Substitutions in a minibinder against a DUF6314 domain-containing protein

The target is a DUF6314 domain-containing protein from a Solirubrobacterales bacterium. Its site consists mainly of β-strands and adjoining loops, and the binder is a helical protein of 73 residues.

Target sequence: MTVDPVTYFPGKWTFERKIRDRLAMVDGKAHGTATFTIEGGGLRWLESARLEIGEADTRASRELWIRPDPSVSSGWRVHFDDGRPFHPLELGDGEPEVTHPCRDDLYEGSIAIDGENLFRTSWTVRGPRKDQSIETTYRRISESGSPGLYLTDSRKEI

Starting binder: MSEKLLKKMKKFGIKNEEEALIQYFYYSFDPQFQDESEREIMKNASPEDKKEFEEFQDEFRKYLREKRLKKKR

A model of the two together, with the target as the first chain:
């Protein structure tokens, strides 16, 4: 089954994220909302979250874009908000792995679609000073069900 | 937390353990945030300051590991 991103993602989703750092033996959690909006022939992917790591509790945000890319087999690529490519968007059967090299680190991830209202992402980060896993579950919500996490400027204060 | 680690945190403008934990954890897994935050910390840094920052991160990671192991006891 092939998922069309501009049909599947638009709207609001709640998410829960589990973060594990195996070198520091620290676990973290996040929860929040993701909003996908059709814009400019692609999707704007905005996440707003509360992050809890040990005793630290802060707010964070992330903006990604899903853009058409005919050089990618799926036809779509995820980008950072500054325009740099992040990874191909691969949603096919078997949860195809994608990668993103960042300096001396390698990010490996996959996206698993589980019905019309649930998808999951899984990432690992490995490098000389990193050994982390990041697991996120996204669940679709109604447009009236916003969790109220749309606060300004919290991300940069982290 | 040791006085040595606190002195290293101060050198890099990191005010407390909460800020250090957020910087360490976020810098480690969000590649865009990592790049932006590291550039800000190293804006006026020498190559020697970069090495010292890496040593600080190694020491902070060890501190976190030791703190976690104490809580298991």
């Amino acid at each position: 089954m092939t998922v069309d991103p501009v049909t599947y993602f638009p709207g609001k989703w709640t998410f829960e994220r589990k973060i594990r750092d195996r070198l520091a033996m620290v676990d973290g959690k996040a929860h929040g909302t993701a909003t996908f909006t059709i814009e400019g022939g692609g999707l704007r992917w905005l996440e707003s979250a509360r992050l809890e790591i040990g005793e630290a509790d802060t707010r964070a945000s992330r903006e990604l874009w899903i853009r058409p890319d005919p050089s990618v087999s799926s036809g779509w690529r995820v980008h950072f908000d500054d325009g740099r490519p992040f990874h191909p968007l691969e949603l096919g059967d078997g949860e195809p792995e994608v990668t993103h090299p960042c300096r001396d680190d390698l990010y490996e991830g996959s996206i698993a679609i589980d019905g019309e209202n649930l998808f999951r992402t899984s990432w690992t980060v490995r490098g000389p000073r990193k050994d982390q896993s990041i697991e996120t579950t996204y669940r679709r919500i109604s447009e009236s069900g916003s969790p109220g996490l749309y606060l300004t400027d919290s991300r940069k204060e982290i | 937390m040791s006085e040595k680690l606190l002195k290293k945190m101060k050198k890099f403008g990191i005010k407390n353990e909460e800020e250090a934990l957020i910087q360490y954890f976020y810098y480690s897994f969000d590649p865009q945030f990592q790049d932006e935050s590291e550039r800000e910390i190293m804006k006026n840094a020498s190559p020697e300051d970069k090495k010292e920052f890496e040593e600080f991160q190694d020491e902070f990671r060890k501190y976190l590991r030791e703190k976690r192991l104490k809580k298991k006891r």

All structures and outcomes are computed predictions, and none is a laboratory measurement. Each step makes substitutions in the binder and is compared with the running best.

Step 1. R61Q improves predicted binding and is carried forward. In helix 4 of the binder, R61 lies near the like charge of target R129. Glutamine keeps the contacts with target L23 and A24 and hydrogen-bonds to the R129 backbone, so the gain probably comes from trading repulsion for a polar bond.

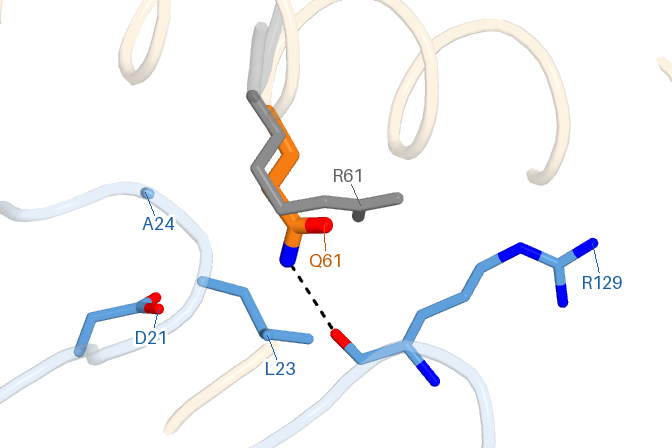
R61Q near target L23, A24 and R129, with the old side chain gray, the new one orange and target residues blue. Dashes in these pictures mark polar contacts in a single prediction; the text goes by what most predictions agree on, which may be fewer bonds.

Step 2. E18K with R68N ranks higher, and both are kept. In helix 2, K18 retains target A56 and adds E55, whose charge suits lysine. In helix 4, N68 stays against target M25 and adds hydrogen bonds to the backbone of A24 and M25. Either change could be responsible.

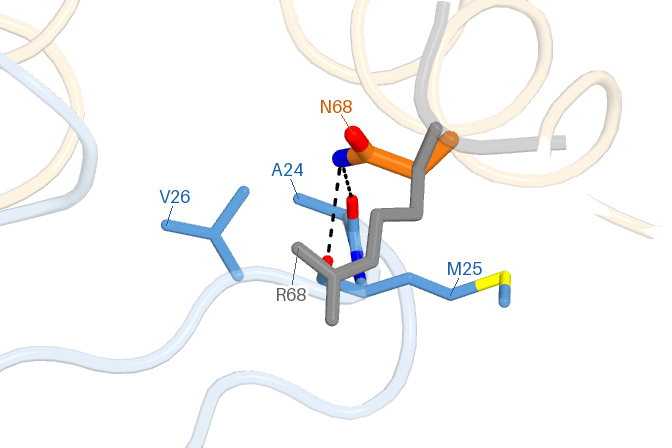
R68N with target A24, M25 and V26.

Step 3. Q32M with R65K leaves predicted binding unchanged, and neither is kept. Binder loop residue 32 leaves target F80 and its hydrogen bond to D81 for a hydrophobic patch of F86, Y107, W123 and I134. In helix 4, K65 loses arginine's hydrogen bonds to the backbone of target R22 and L23. A gain and a loss may cancel.

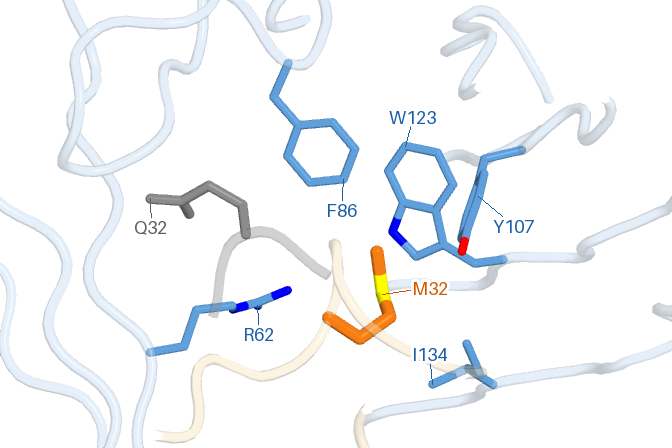
Q32M near target Y107, W123 and I134, with the old binder laid onto the new pose.

Step 4. F29M with L69F is predicted to be harmless but brings no gain, so the running best stands. In helix 2, M29 still covers target I19 and I134, though contacts with Q132 and Y107 lapse. F69 meets target M25 as leucine does. Both positions appear to tolerate another hydrophobic residue.

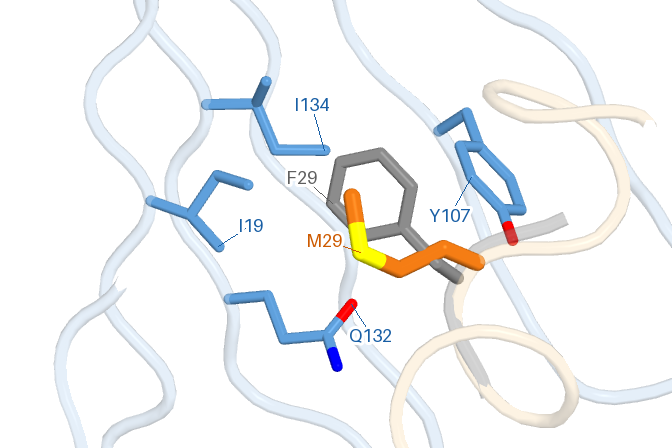
F29M with target I19, Y107, Q132 and I134.

Step 5. K18H, I22F and S28Q, all in helix 2, reduce predicted binding and are dropped. H18 loses target E55, and Q28 only grazes K130, to which residue 28 previously made a backbone hydrogen bond. F22 extends from target A56 and T58 to L51, I53 and D57, but this broader contact does not rescue the combination.

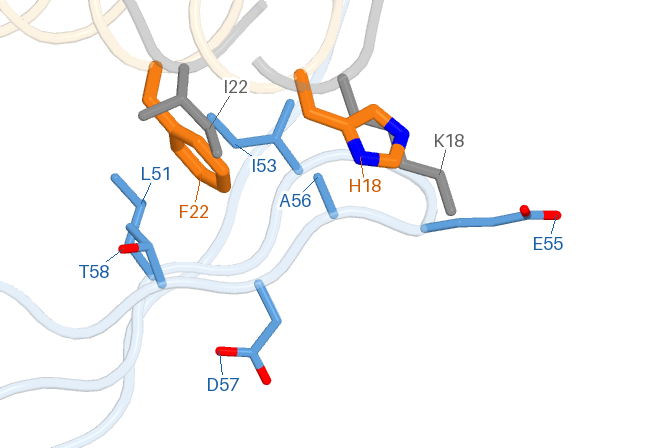
I22F and K18H with target L51, I53, E55, A56 and T58.

Step 6. Y26F, Q32F and I41F together rank far higher and form the new running best. F26 settles against target T58 and A60, where tyrosine has no stable contact at this stage. F32 trades target F80 and D81 for Y107, W123, V125 and I134, and makes a backbone hydrogen bond to R17. Neighboring binder F33 gains target I19, while F41 in helix 3, like isoleucine, has no lasting contact. Burial of aromatic rings is a plausible cause, although no substitution is tested alone.

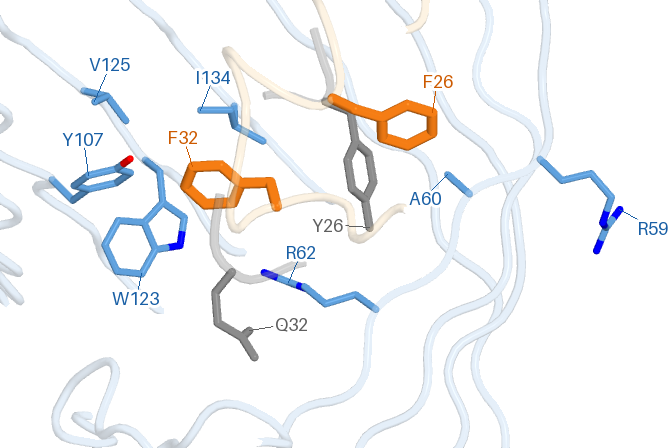
Q32F and Y26F near target A60, Y107, W123 and V125, with the old binder laid onto the new pose.

Step 7. N68A ranks about level and is not adopted. Alanine touches target M25 but loses the hydrogen bonds to the A24 and M25 backbone, suggesting that these add little here.

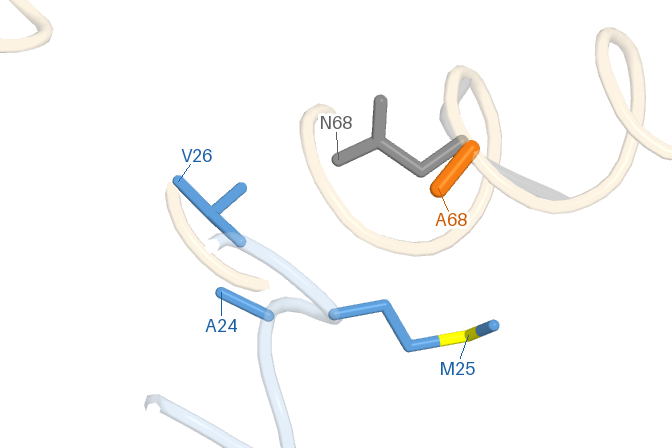
N68A with target A24, M25 and V26.

Step 8. K18V with S28Q is computed to be neutral, and the running best is retained. V18 contacts target A56 as lysine does. Q28 preserves the backbone hydrogen bonds to target K130 and Q132, and exchanges serine's additional bond to Q132 for one to the R129 backbone. Glutamine thus seems acceptable in this setting.

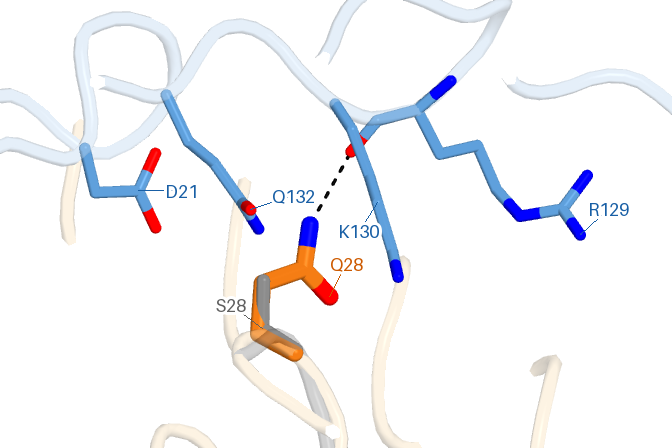
S28Q with target R129, K130 and Q132.

Step 9. I22L with N68L is computed to be strongly unfavorable and is discarded. In the running best, I22 rests on target A56 and T58, and N68 bonds to the A24 and M25 backbone. The variant cannot be placed reliably on the target, so contacts cannot explain the drop.

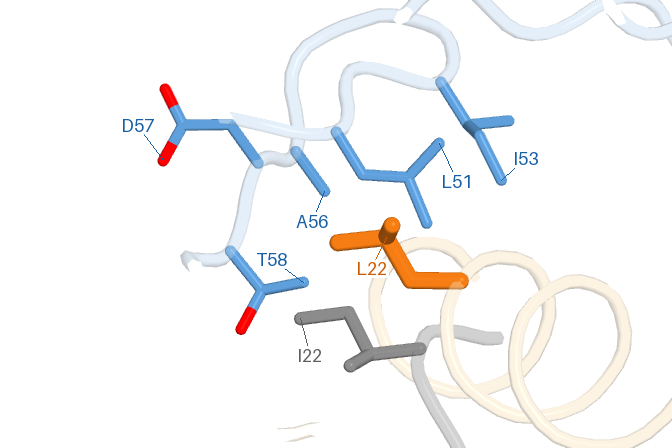
I22L with target I53, A56 and T58.

Step 10. F32I with K72F ranks lower and is set aside. I32 touches target R17 and I134 but loses Y107, W123 and V125, and the backbone hydrogen bond from binder D30 to target Y107 disappears. In helix 4, F72 meets target M25 as lysine does. The likelier cause is that isoleucine fills the aromatic patch poorly.

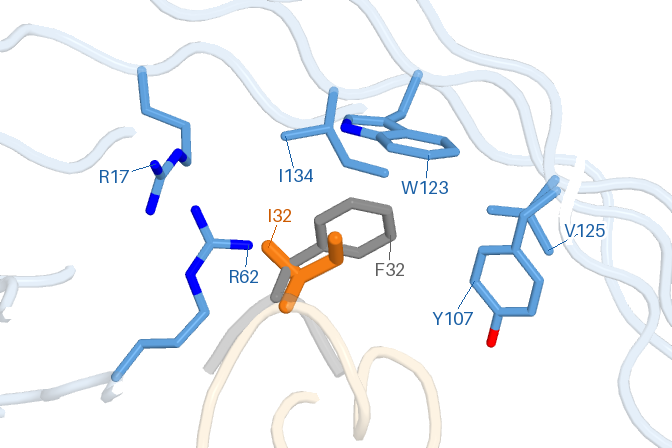
F32I with target R17, Y107, W123, V125 and I134.

Step 11. F25Y with F33L is predicted to be harmful, and neither is retained. In helix 2, Y25 leaves target L51 and hydrogen-bonds to the backbone of V26, D27 and G28. In the binder loop, L33 keeps target I19 and L51 but loses R17, A30 and A60. The new polar bonds may not repay the lost nonpolar contact.

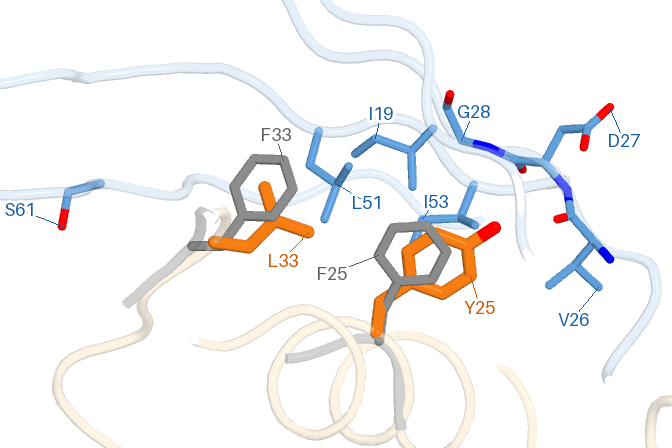
F25Y and F33L with target I19, V26, G28 and L51.

Step 12. F26T, F29H and N68L sharply reduce predicted binding and are dropped. T26 loses target T58 and A60 and only brushes L51, while H29 loses I134. L68 touches target M25 without asparagine's hydrogen bonds. Smaller or more polar residues probably cover the strands less well, but N68L also appears in step 9 and may contribute.

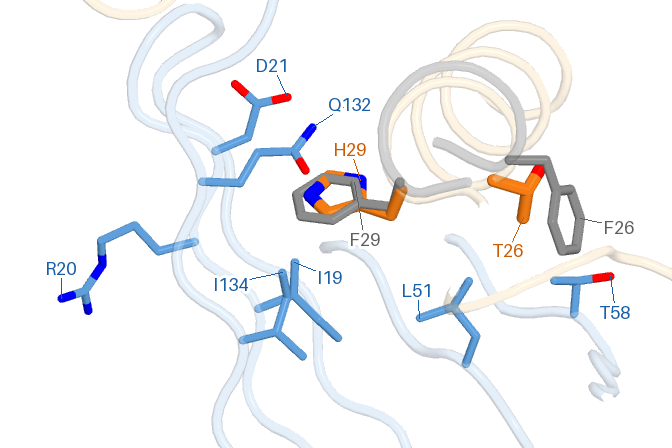
F29H and F26T with target I19, L51, T58 and I134.

Step 13. S28A, F32P and D58E rank far lower, leaving the running best in place. A28 loses the hydrogen bonds to target Q132, while E58 in helix 4 preserves the salt bridge to R129. P32 abandons the aromatic patch for target R62 and F80, and binder F33 loses target I19, A30 and L51. Proline, rigid and lacking a backbone NH, may reshape the loop.

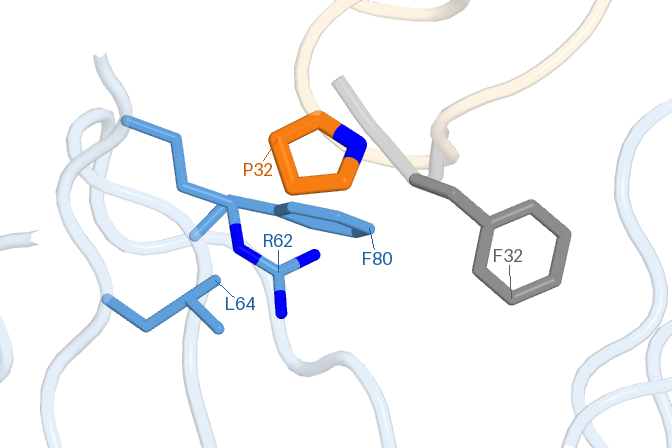
F32P near target R62 and F80, with the old binder laid onto the new pose.

Step 14. F33N with L64V is computed to be unfavorable and is not kept. N33 holds none of phenylalanine's contacts with target R17, I19, A30, L51 and A60. In helix 4, V64 retains target A24 but loses V26. As in step 11, removing the ring at 33 is a plausible cause.

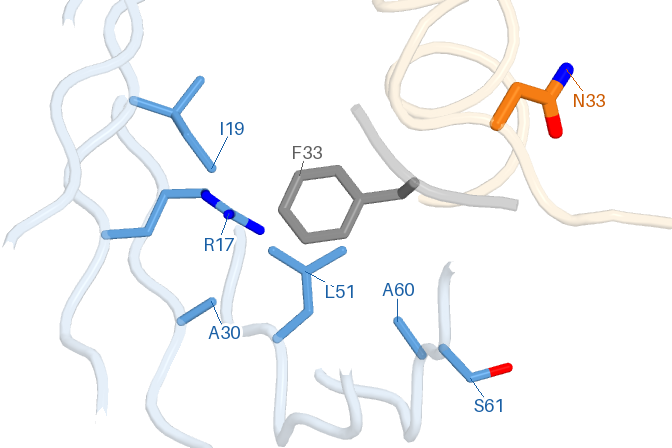
F33N with target R17, I19, A30, L51 and A60.

Step 15. With D58F and L64E, predicted binding is unchanged, as is the running best. F58 lies against target R129 without a salt bridge, but binder E55 forms one instead and may compensate. E64 loses target V26 and scarcely reaches A24, at no apparent net cost.

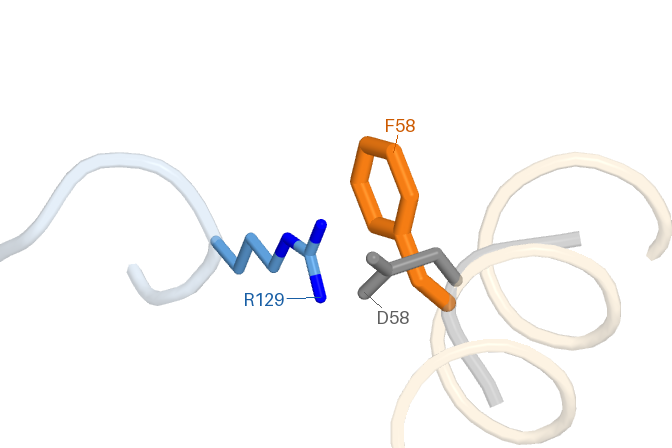
D58F with target R129.

Step 16. F25I with S28M is predicted to be helpful, and both are kept. I25 retains target I19 and I53 but loses L51. M28 gives up serine's side-chain bond to target Q132, keeps the backbone bonds to K130 and Q132, and lies against K130. Methionine may suit the nonpolar stem of that lysine, though the substitutions are not separated.

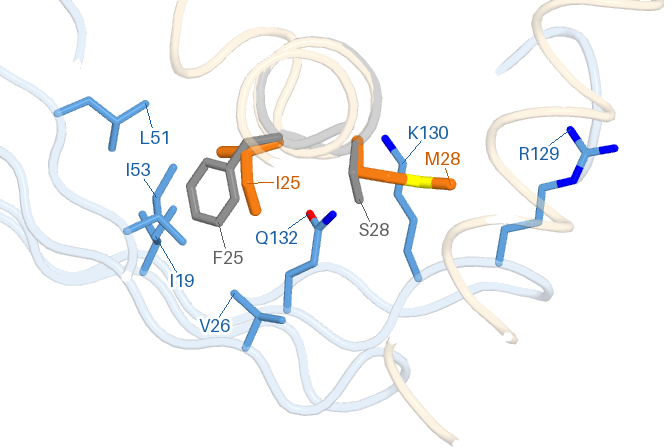
F25I and S28M with target I19, I53, K130 and Q132.

The design from step 16 is the best overall and ranks far higher than the start, with a confidently predicted interface. It carries E18K, F25I, Y26F, S28M, Q32F, I41F, R61Q and R68N.

Final binder: MSEKLLKKMKKFGIKNEKEALIQYIFYMFDPFFQDESEREFMKNASPEDKKEFEEFQDEFQKYLREKNLKKKR

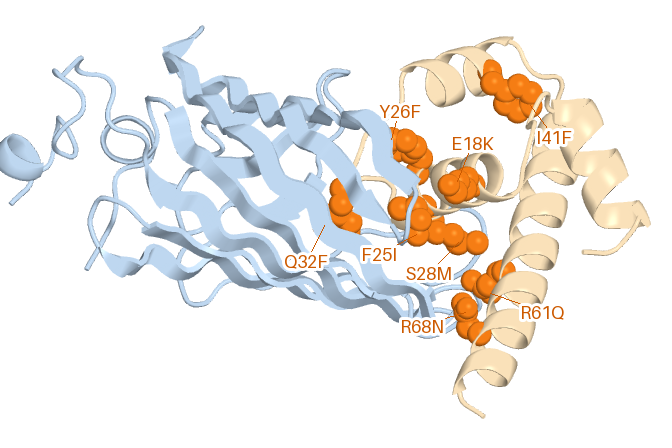
The final complex, with the target pale blue, the binder pale orange and side chains that differ from the start as orange spheres.

The predictions favor hydrophobic coverage of the target's strands by binder helix 2 and the following loop. Phenylalanine is preferred at binder 32, against target Y107, W123, V125 and I134, and at 33, against I19, A30, L51 and A60. Binder I22, I25, F26 and F29 extend this surface, with methionine tolerated at 29. At 28, methionine fits beside target K130 while the backbone bonds to K130 and Q132.

In helix 4, the predictions favor neutral glutamine over arginine at 61, with an acidic residue nearby to pair with target R129. Binder positions 18, 58, 64 and 69 appear more permissive, and 68 accepts alanine as well as asparagine. The changes to avoid are smaller or more polar residues at 26, 32 and 33, histidine at 29, tyrosine at 25, leucine at 68, and leucine or phenylalanine at 22, although each is seen only alongside other substitutions.